User: The target is the Staphylococcus molybdopterin synthase sulfur carrier subunit: MQILYFAELKEILKKNTEIIEINDSISVKQLKETINAKYPEVSEKTYQIAVNEEFVQDNDTVKNMDIVALIPPVSGG

The starting nanobody, numbered sequentially: EVQLVESGGGLVQAGGSLRLSCVASGIESSSIAMAWYRQPPGNERDWVATIMRRSAAYADSVKGRFTVSRDNAKNTLYLQMNSLEPEDTATYYCWDFDYEIWGQGTLVTVSS

The two are predicted to dock like this:
Amino acid sequence: MQILYFAELKEILKKNTEIIEINDSISVKQLKETINAKYPEVSEKTYQIAVNEEFVQDNDTVKNMDIVALIPPVSGG
Amino acid sequence: EVQLVESGGGLVQAGGSLRLSCVASGIESSSIAMAWYRQPPGNERDWVATIMRRSAAYADSVKGRFTVSRDNAKNTLYLQMNSLEPEDTATYYCWDFDYEIWGQGTLVTVSS
């Protein structure tokens, strides 16, 4: 899966995209757990997730060929 | 230079409707995501809605009353606000996730 990072996530991780290989599919909840394990510095951050430009919920599925956008809230200042 | 300019704000009575626009200028291509935020008087800026190219998400407080849309040919983001309440009084700002810029804001005042 290709992950797109935005706003504070991009700044904290110092990258705007990353490819993470998965053998089959994972849930959106498992995706969040994978990110938090790989990057503890963003584990306290909140964000919405879009898969192939469509917003998803925790029980939705992410496949290896999907493009995943992590969209955090934007602070005003 | 990339700029966002909001418009369409004004004074409206409770139960009324307004349509806000956010025109992006100086862009090379439409962004993957844009958002509306609002800042009520004396409060922090709150999330209202975010739009991807194919879907949108809304804050619970506006769901069913507000609709975000975009016209990529005109580089314009819209917010249709229906059934307005005094609690919706705020300065409304648009945000572009690719260019990471705010507009100047447009004031919406909802009177009872």
């Amino acid at each position: 899966m290709q992950i797109l990072y935005f706003a504070e996530l991009k700044e904290i991780l110092k990258k705007n995209t990353e490819i993470i290989e998965i053998n089959d599919s994972i849930s959106v909840k498992q995706l969040k757990e994978t990110i938090n394990a790989k990057y503890p510095e963003v584990s306290e951050k909140t964000y919405q997730i879009a898969v192939n430009e469509e917003f998803v919920q925790d029980n939705d599925t992410v496949k290896n060929m999907d493009i995943v956008a992590l969209i955090p809230p934007v602070s005003g200042g | 230079e990339v700029q966002l300019v909001e418009s369409g704000g004004g004074l409206v009575q409770a139960g009324g409707s307004l349509r806000l626009s956010c025109v992006a200028s100086g862009i090379e291509s439409s962004s993957i995501a844009m958002a509306w935020y609002r800042q009520p008087p004396g409060n922090e800026r709150d999330w209202v809605a975010t739009i991807m190219r194919r879907s949108a998400a809304y804050a619970d407080s506006v769901k069913g009353r507000f609709t975000v849309s975009r016209d990529n040919a005109k580089n314009t983001l819209y917010l249709q606000m229906n059934s307005l309440e005094p609690e919706d009084t705020a300065t409304y700002y648009c945000w572009d996730f690719d260019y990471e810029i705010w507009g100047q804001g447009t004031l919406v005042t909802v009177s009872s």

Model: All structures and binding outcomes here are predictions, and none is measured.

User: The binder's A57, in CDR2, rests against target F55. Is A57->N predicted to make it stick better?

Model: Yes, predicted binding improves, and this becomes the parent. N57 keeps the F55 contact and reaches target Q48, where its amide adds a hydrogen bond that likely explains the gain.

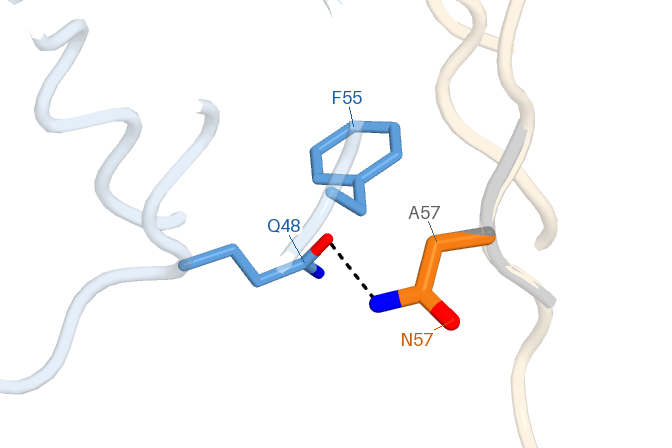
A57->N, with the old side chain gray, the new one orange, and target Q48 and F55 blue. The close-ups each come from a single predicted structure, whose polar contacts are dashed; the discussion ignores those that don't recur across predictions.

User: Binder R54 grazes target E53. Is R54->A a gain-of-affinity mutation in the model?

Model: No, predicted affinity is about the same, so the parent stays. Alanine makes no lasting contact, and the arginine apparently contributes little.

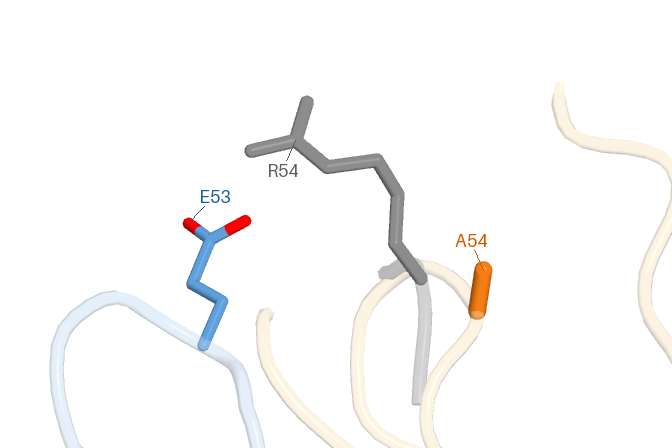
R54->A beside target E53.

User: In CDR3, F97 sits against target F6, I71 and V74. Is the F97->Y variant expected to bind less well than the parent?

Model: No, it is predicted to bind better and becomes the parent. The ring keeps all three hydrophobic contacts, while the added hydroxyl probably supplies a hydrogen bond that appears to the backbone of target P72.

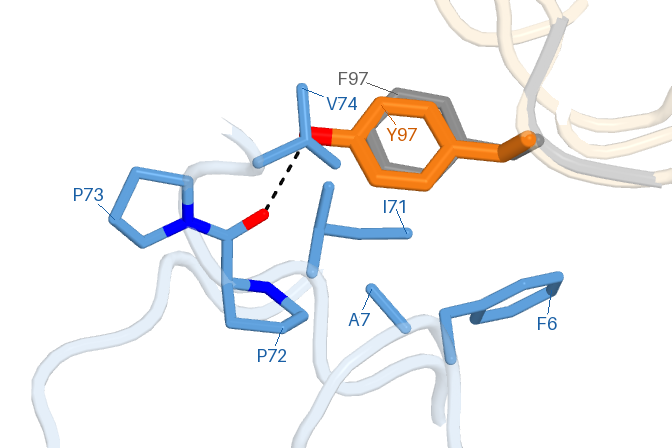
F97->Y among target F6, A7, I71, P72, P73 and V74.

User: Binder A56 only brushes target F55. Say whether A56->G hurts or helps modelled binding.

Model: Neither, in the prediction, so it is not kept. Glycine brushes F55 too, suggesting the methyl group matters little.

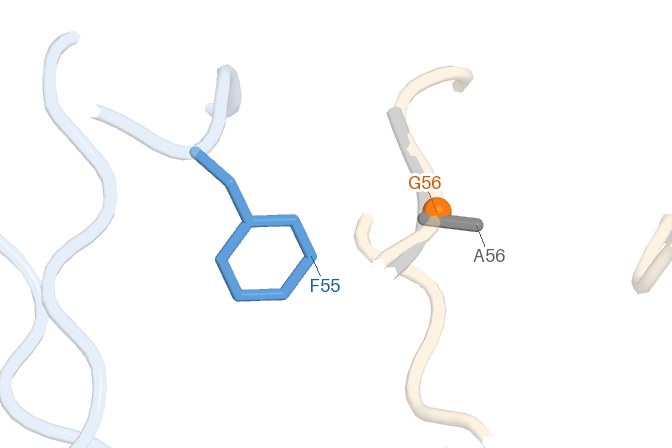
A56->G near target F55.

User: In CDR1, I32 contacts target F6 and A33 grazes I71, while N57 hydrogen-bonds to target Q48 and touches F55. How does I32->Y/A33->V/N57->A change predicted affinity?

Model: It probably leaves it unchanged, and the parent stands. Y32 covers target L4, F6 and E53, V33 meets F6 and I71, and binder R54 gains a salt bridge to target E54. These additions may offset A57's loss of Q48.

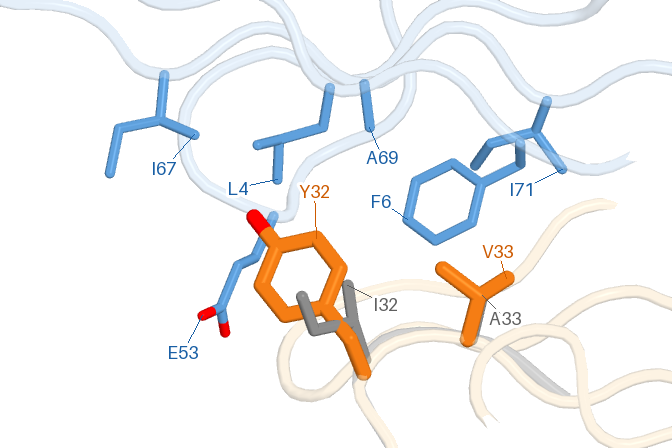
I32->Y/A33->V with target L4, F6, E53, I67, A69 and I71.

User: Binder R53 forms a salt bridge with target E53, N57 engages target Q48 and F55, and D98 skims target F6. Does R53->A/N57->S/D98->S make the modelled binder stick better?

Model: No, predicted binding worsens, and the mutations are dropped. A53 touches target E53 without a salt bridge, S57 hydrogen-bonds to Q48 but no longer packs against it, and S98 makes no stable contact. This round cannot separate their effects.

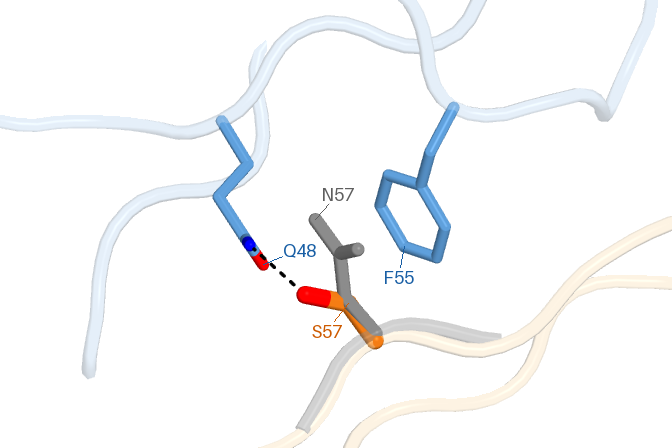
N57->S beside target Q48 and F55.

User: Binder A33 grazes target I71, R54 here leans on target E53, and S55 touches target E54 and hydrogen-bonds to F55's backbone. Is A33->P/R54->E/S55->Y a predicted gain?

Model: No, computed affinity is essentially unchanged, so the parent remains. P33 meets target F6 and I71, but the binder's E54 has no steady partner, its Y55 loses the backbone bond, and its I32 shifts from F6 to target E53. Gains and losses may cancel.

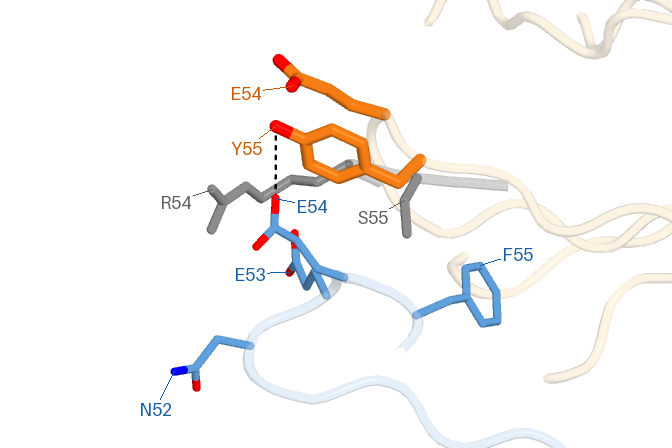
R54->E/S55->Y with target N52, E53, E54 and F55.

User: Take binder A33 alone, with its light touch on target I71. Is A33->V expected to bind less well than the parent?

Model: No, just as well in the model, and it is not adopted. V33 nestles against target F6 and I71, but binder I32 loses F6 and M52 loses I71, so valine seems to take over its neighbors' contacts.

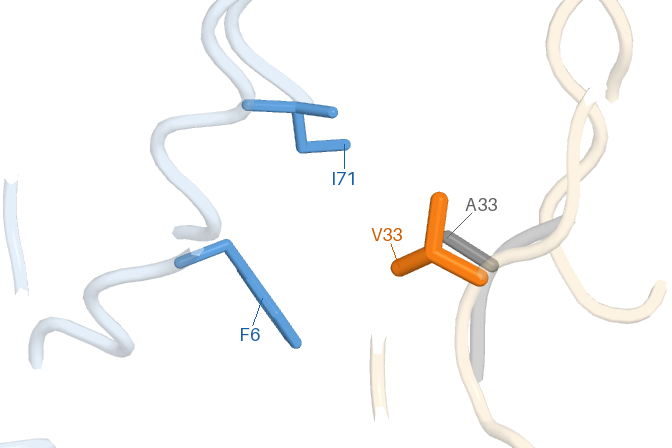
A33->V against target F6 and I71.

User: E28, in CDR1, has no stable target contact. Say whether E28->T hurts or helps predicted binding.

Model: Neither, by the prediction, and the parent holds. Threonine also stays clear of the target. Binder W102 picks up target G76, to no evident benefit.

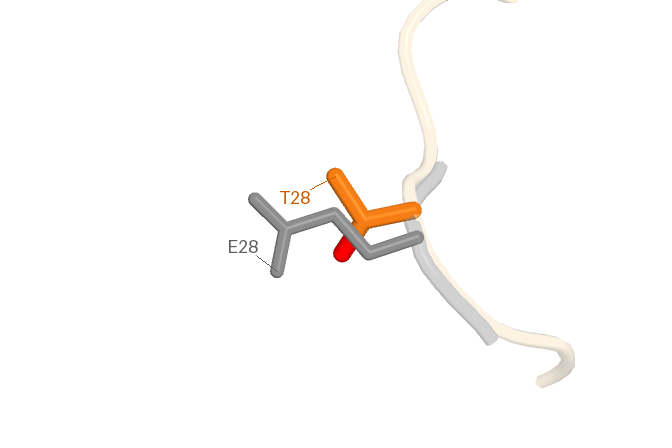
E28->T, with no target residue near enough to draw.

User: Binder I32 lies against target F6. How does I32->L change computed affinity?

Model: Probably very little, so the parent stays. Leucine keeps F6 and adds target E53, and binder W102 again reaches target G76. The two similar hydrophobic side chains seem interchangeable here.

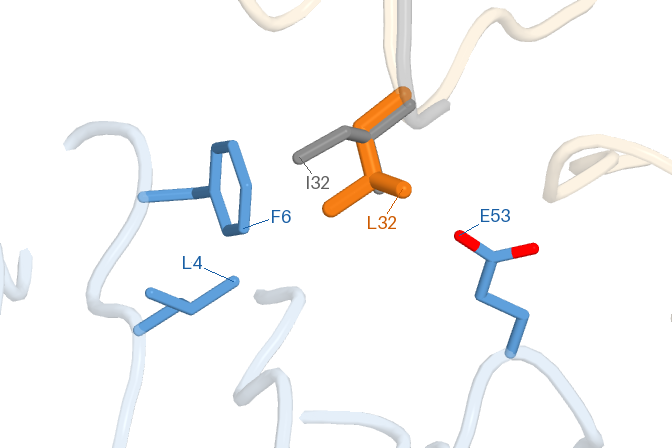
I32->L with target L4, F6 and E53.

User: Binder A33 grazes target I71, R53 pairs with target E53, and A56 brushes target F55. Is A33->V/R53->G/A56->G predicted to stick better?

Model: Yes, modelled binding improves, and all three enter the parent. V33 takes target F6 and I71, G53 gives up the salt bridge, and G56 still brushes F55. Binder I32 leaves F6, M52 trades target A50 and I71 for A69, and S55 settles against F55. The glycines may let CDR2 reseat. A33->V and A56->G are each neutral alone, which points to R53->G or the combination, but R53->G is not isolated.

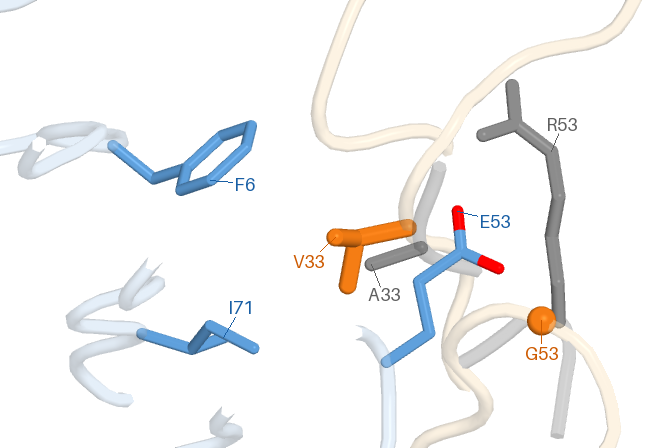
A33->V/R53->G with target F6, E53 and I71.

User: Binder G56 brushes target F55, D98 skims target F6, and E100 forms a salt bridge with target K10, near the like-charged E11. Is G56->I/D98->E/E100->P a modelled gain in affinity?

Model: No, predicted affinity falls sharply, and the set is discarded. I56 still only brushes F55, and neither E98 nor P100 holds a contact. Losing the K10 bridge is a plausible cause, and proline may distort CDR3, but no single mutation can be blamed.

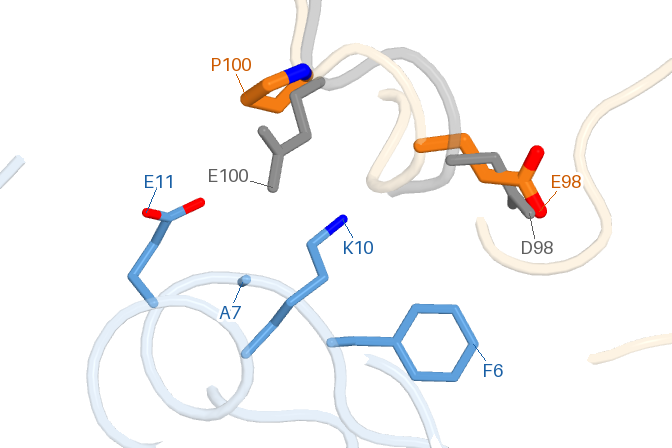
D98->E/E100->P with target F6, A7, K10 and E11.

User: Binder E28 still has no steady partner. Is E28->T expected to bind less well than this parent?

Model: No, it is predicted to bind just as well, and is not kept. T28 again makes no lasting contact, so the position probably lies outside the interface.

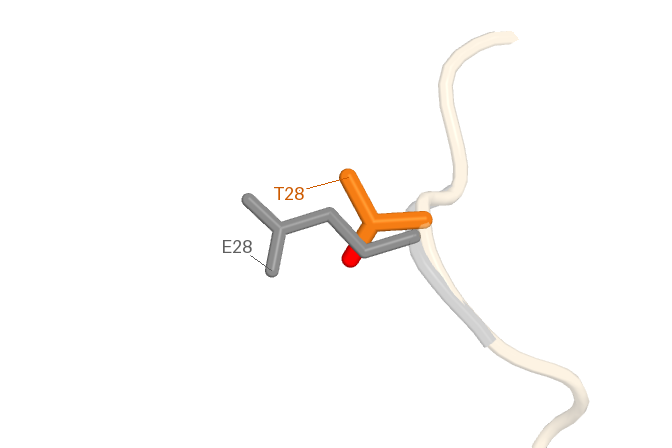
E28->T, with no target residue close enough to show.

User: Binder E100 bridges to target K10 and sits near target E11. Say whether E100->K hurts or helps in the model.

Model: It hurts predicted binding, so E100 stays. Lysine loses the bridge and only grazes E11. Pairing with K10 apparently outweighs any repulsion from E11.

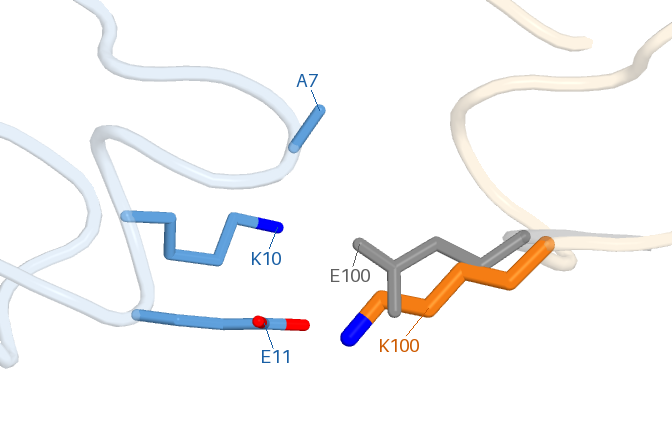
E100->K near target A7, K10 and E11.

User: Binder V33 contacts target F6 and I71, G53 skims target E53, and S55 touches target E54 and F55, bonding to the latter's backbone. How does V33->K/G53->S/S55->N change predicted affinity?

Model: It probably lowers it greatly, and the parent stands. K33 keeps F6 but loses I71, S53 presses on target E53, and N55 preserves serine's contacts. Binder M52 slips from target A69 back to A50. A charge on the hydrophobic patch could be costly, though the mutations are not tested separately.

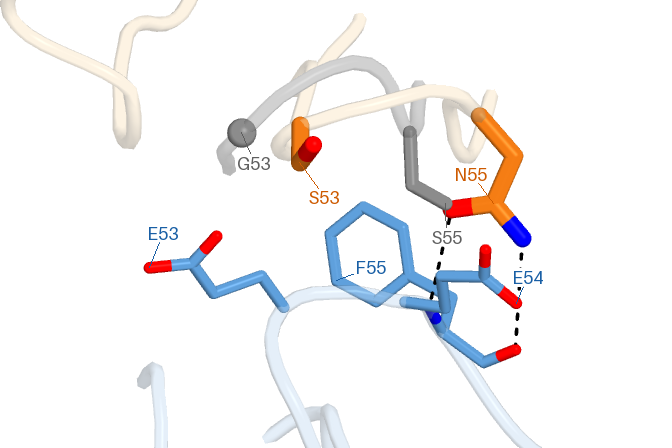
G53->S/S55->N with target E53, E54 and F55.

User: S30, in CDR1, holds no target contact. Does S30->P make the modelled binder stick better?

Model: No, predicted binding stays roughly where it is, as does the parent. Proline makes no steady contact either, and the loop seems to tolerate it.

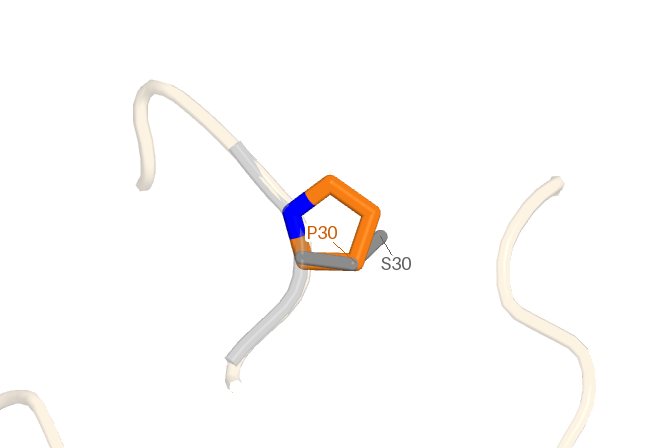
S30->P, with no target residue within drawing range.

User: Binder G53 lightly touches target E53. Is G53->Y a gain-of-affinity mutation in the prediction?

Model: No, it reduces computed affinity, so glycine stays. Tyrosine packs against target E53, so the contacts alone don't explain the loss. CDR2 may prefer glycine's backbone freedom.

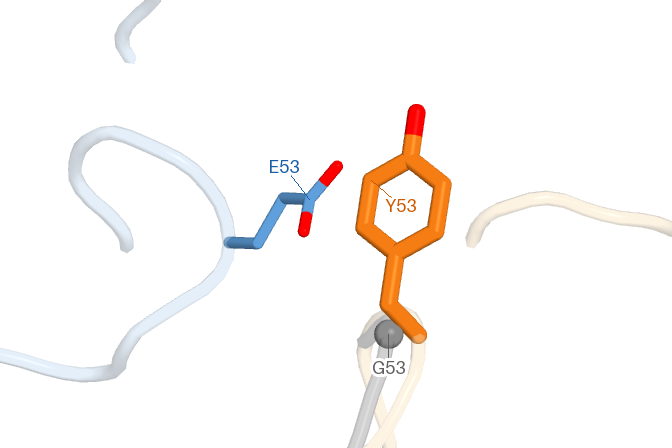
G53->Y beside target E53.

User: Binder V33 covers target F6 and I71, S55 meets target E54 and F55, and N57 hydrogen-bonds to target Q48 and touches F55. Is V33->I/S55->D/N57->K expected to bind less well than the parent?

Model: Yes, less well in the prediction, so it is dropped. I33 and D55 retain the old contacts, but K57 loses the Q48 hydrogen bond, and binder M52 moves from target A69 to A50. The lost bond may matter, as may placing aspartate beside the acidic target E54.

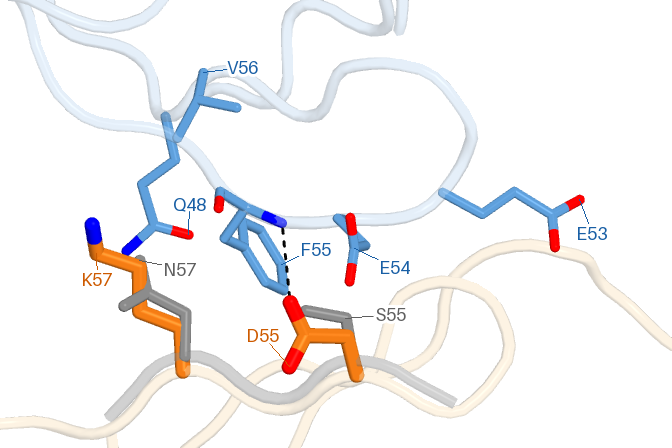
S55->D/N57->K with target Q48, E53, E54, F55 and V56.

User: Which design is best overall?

Model: The parent carrying A33->V/R53->G/A56->G/A57->N/F97->Y. It is predicted to bind far better than the start, with a confidently modelled interface.

Its sequence is: EVQLVESGGGLVQAGGSLRLSCVASGIESSSIVMAWYRQPPGNERDWVATIMGRSGNYADSVKGRFTVSRDNAKNTLYLQMNSLEPEDTATYYCWDYDYEIWGQGTLVTVSS

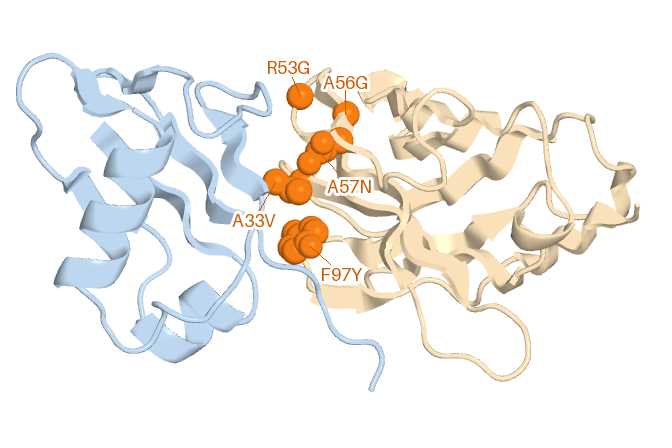
The final complex, with the target pale blue, the binder pale orange and the side chains that differ from the start as orange spheres.

User: What does this target want from a binder?

Model: The predictions favor hydrophobic cover for target F6, I71 and V74, with well-placed polar partners nearby. Binder Y97 does both, spanning that patch and bonding to the target's P72 backbone. V33 shares F6 and I71, while Y37, W95 and W102 surround V74. Binder R45 and W47 touch target G76 and Q48, although these framework contacts go untested.

Around target F55, the favored binder has M52 for packing, S55 for a backbone hydrogen bond, and T50 and N57 bonding to target Q48. Glycine suits binder position 53, and an acidic side chain at 100 pairs with target K10.

The predictions argue against lysine at binder position 100 and tyrosine at 53. With less certainty, since they come in combinations, they also disfavor lysine at 33 or 57, aspartate at 55 and proline at 100. The single mutations tried at 28, 30, 32, 54 and 56 offer no predicted gain.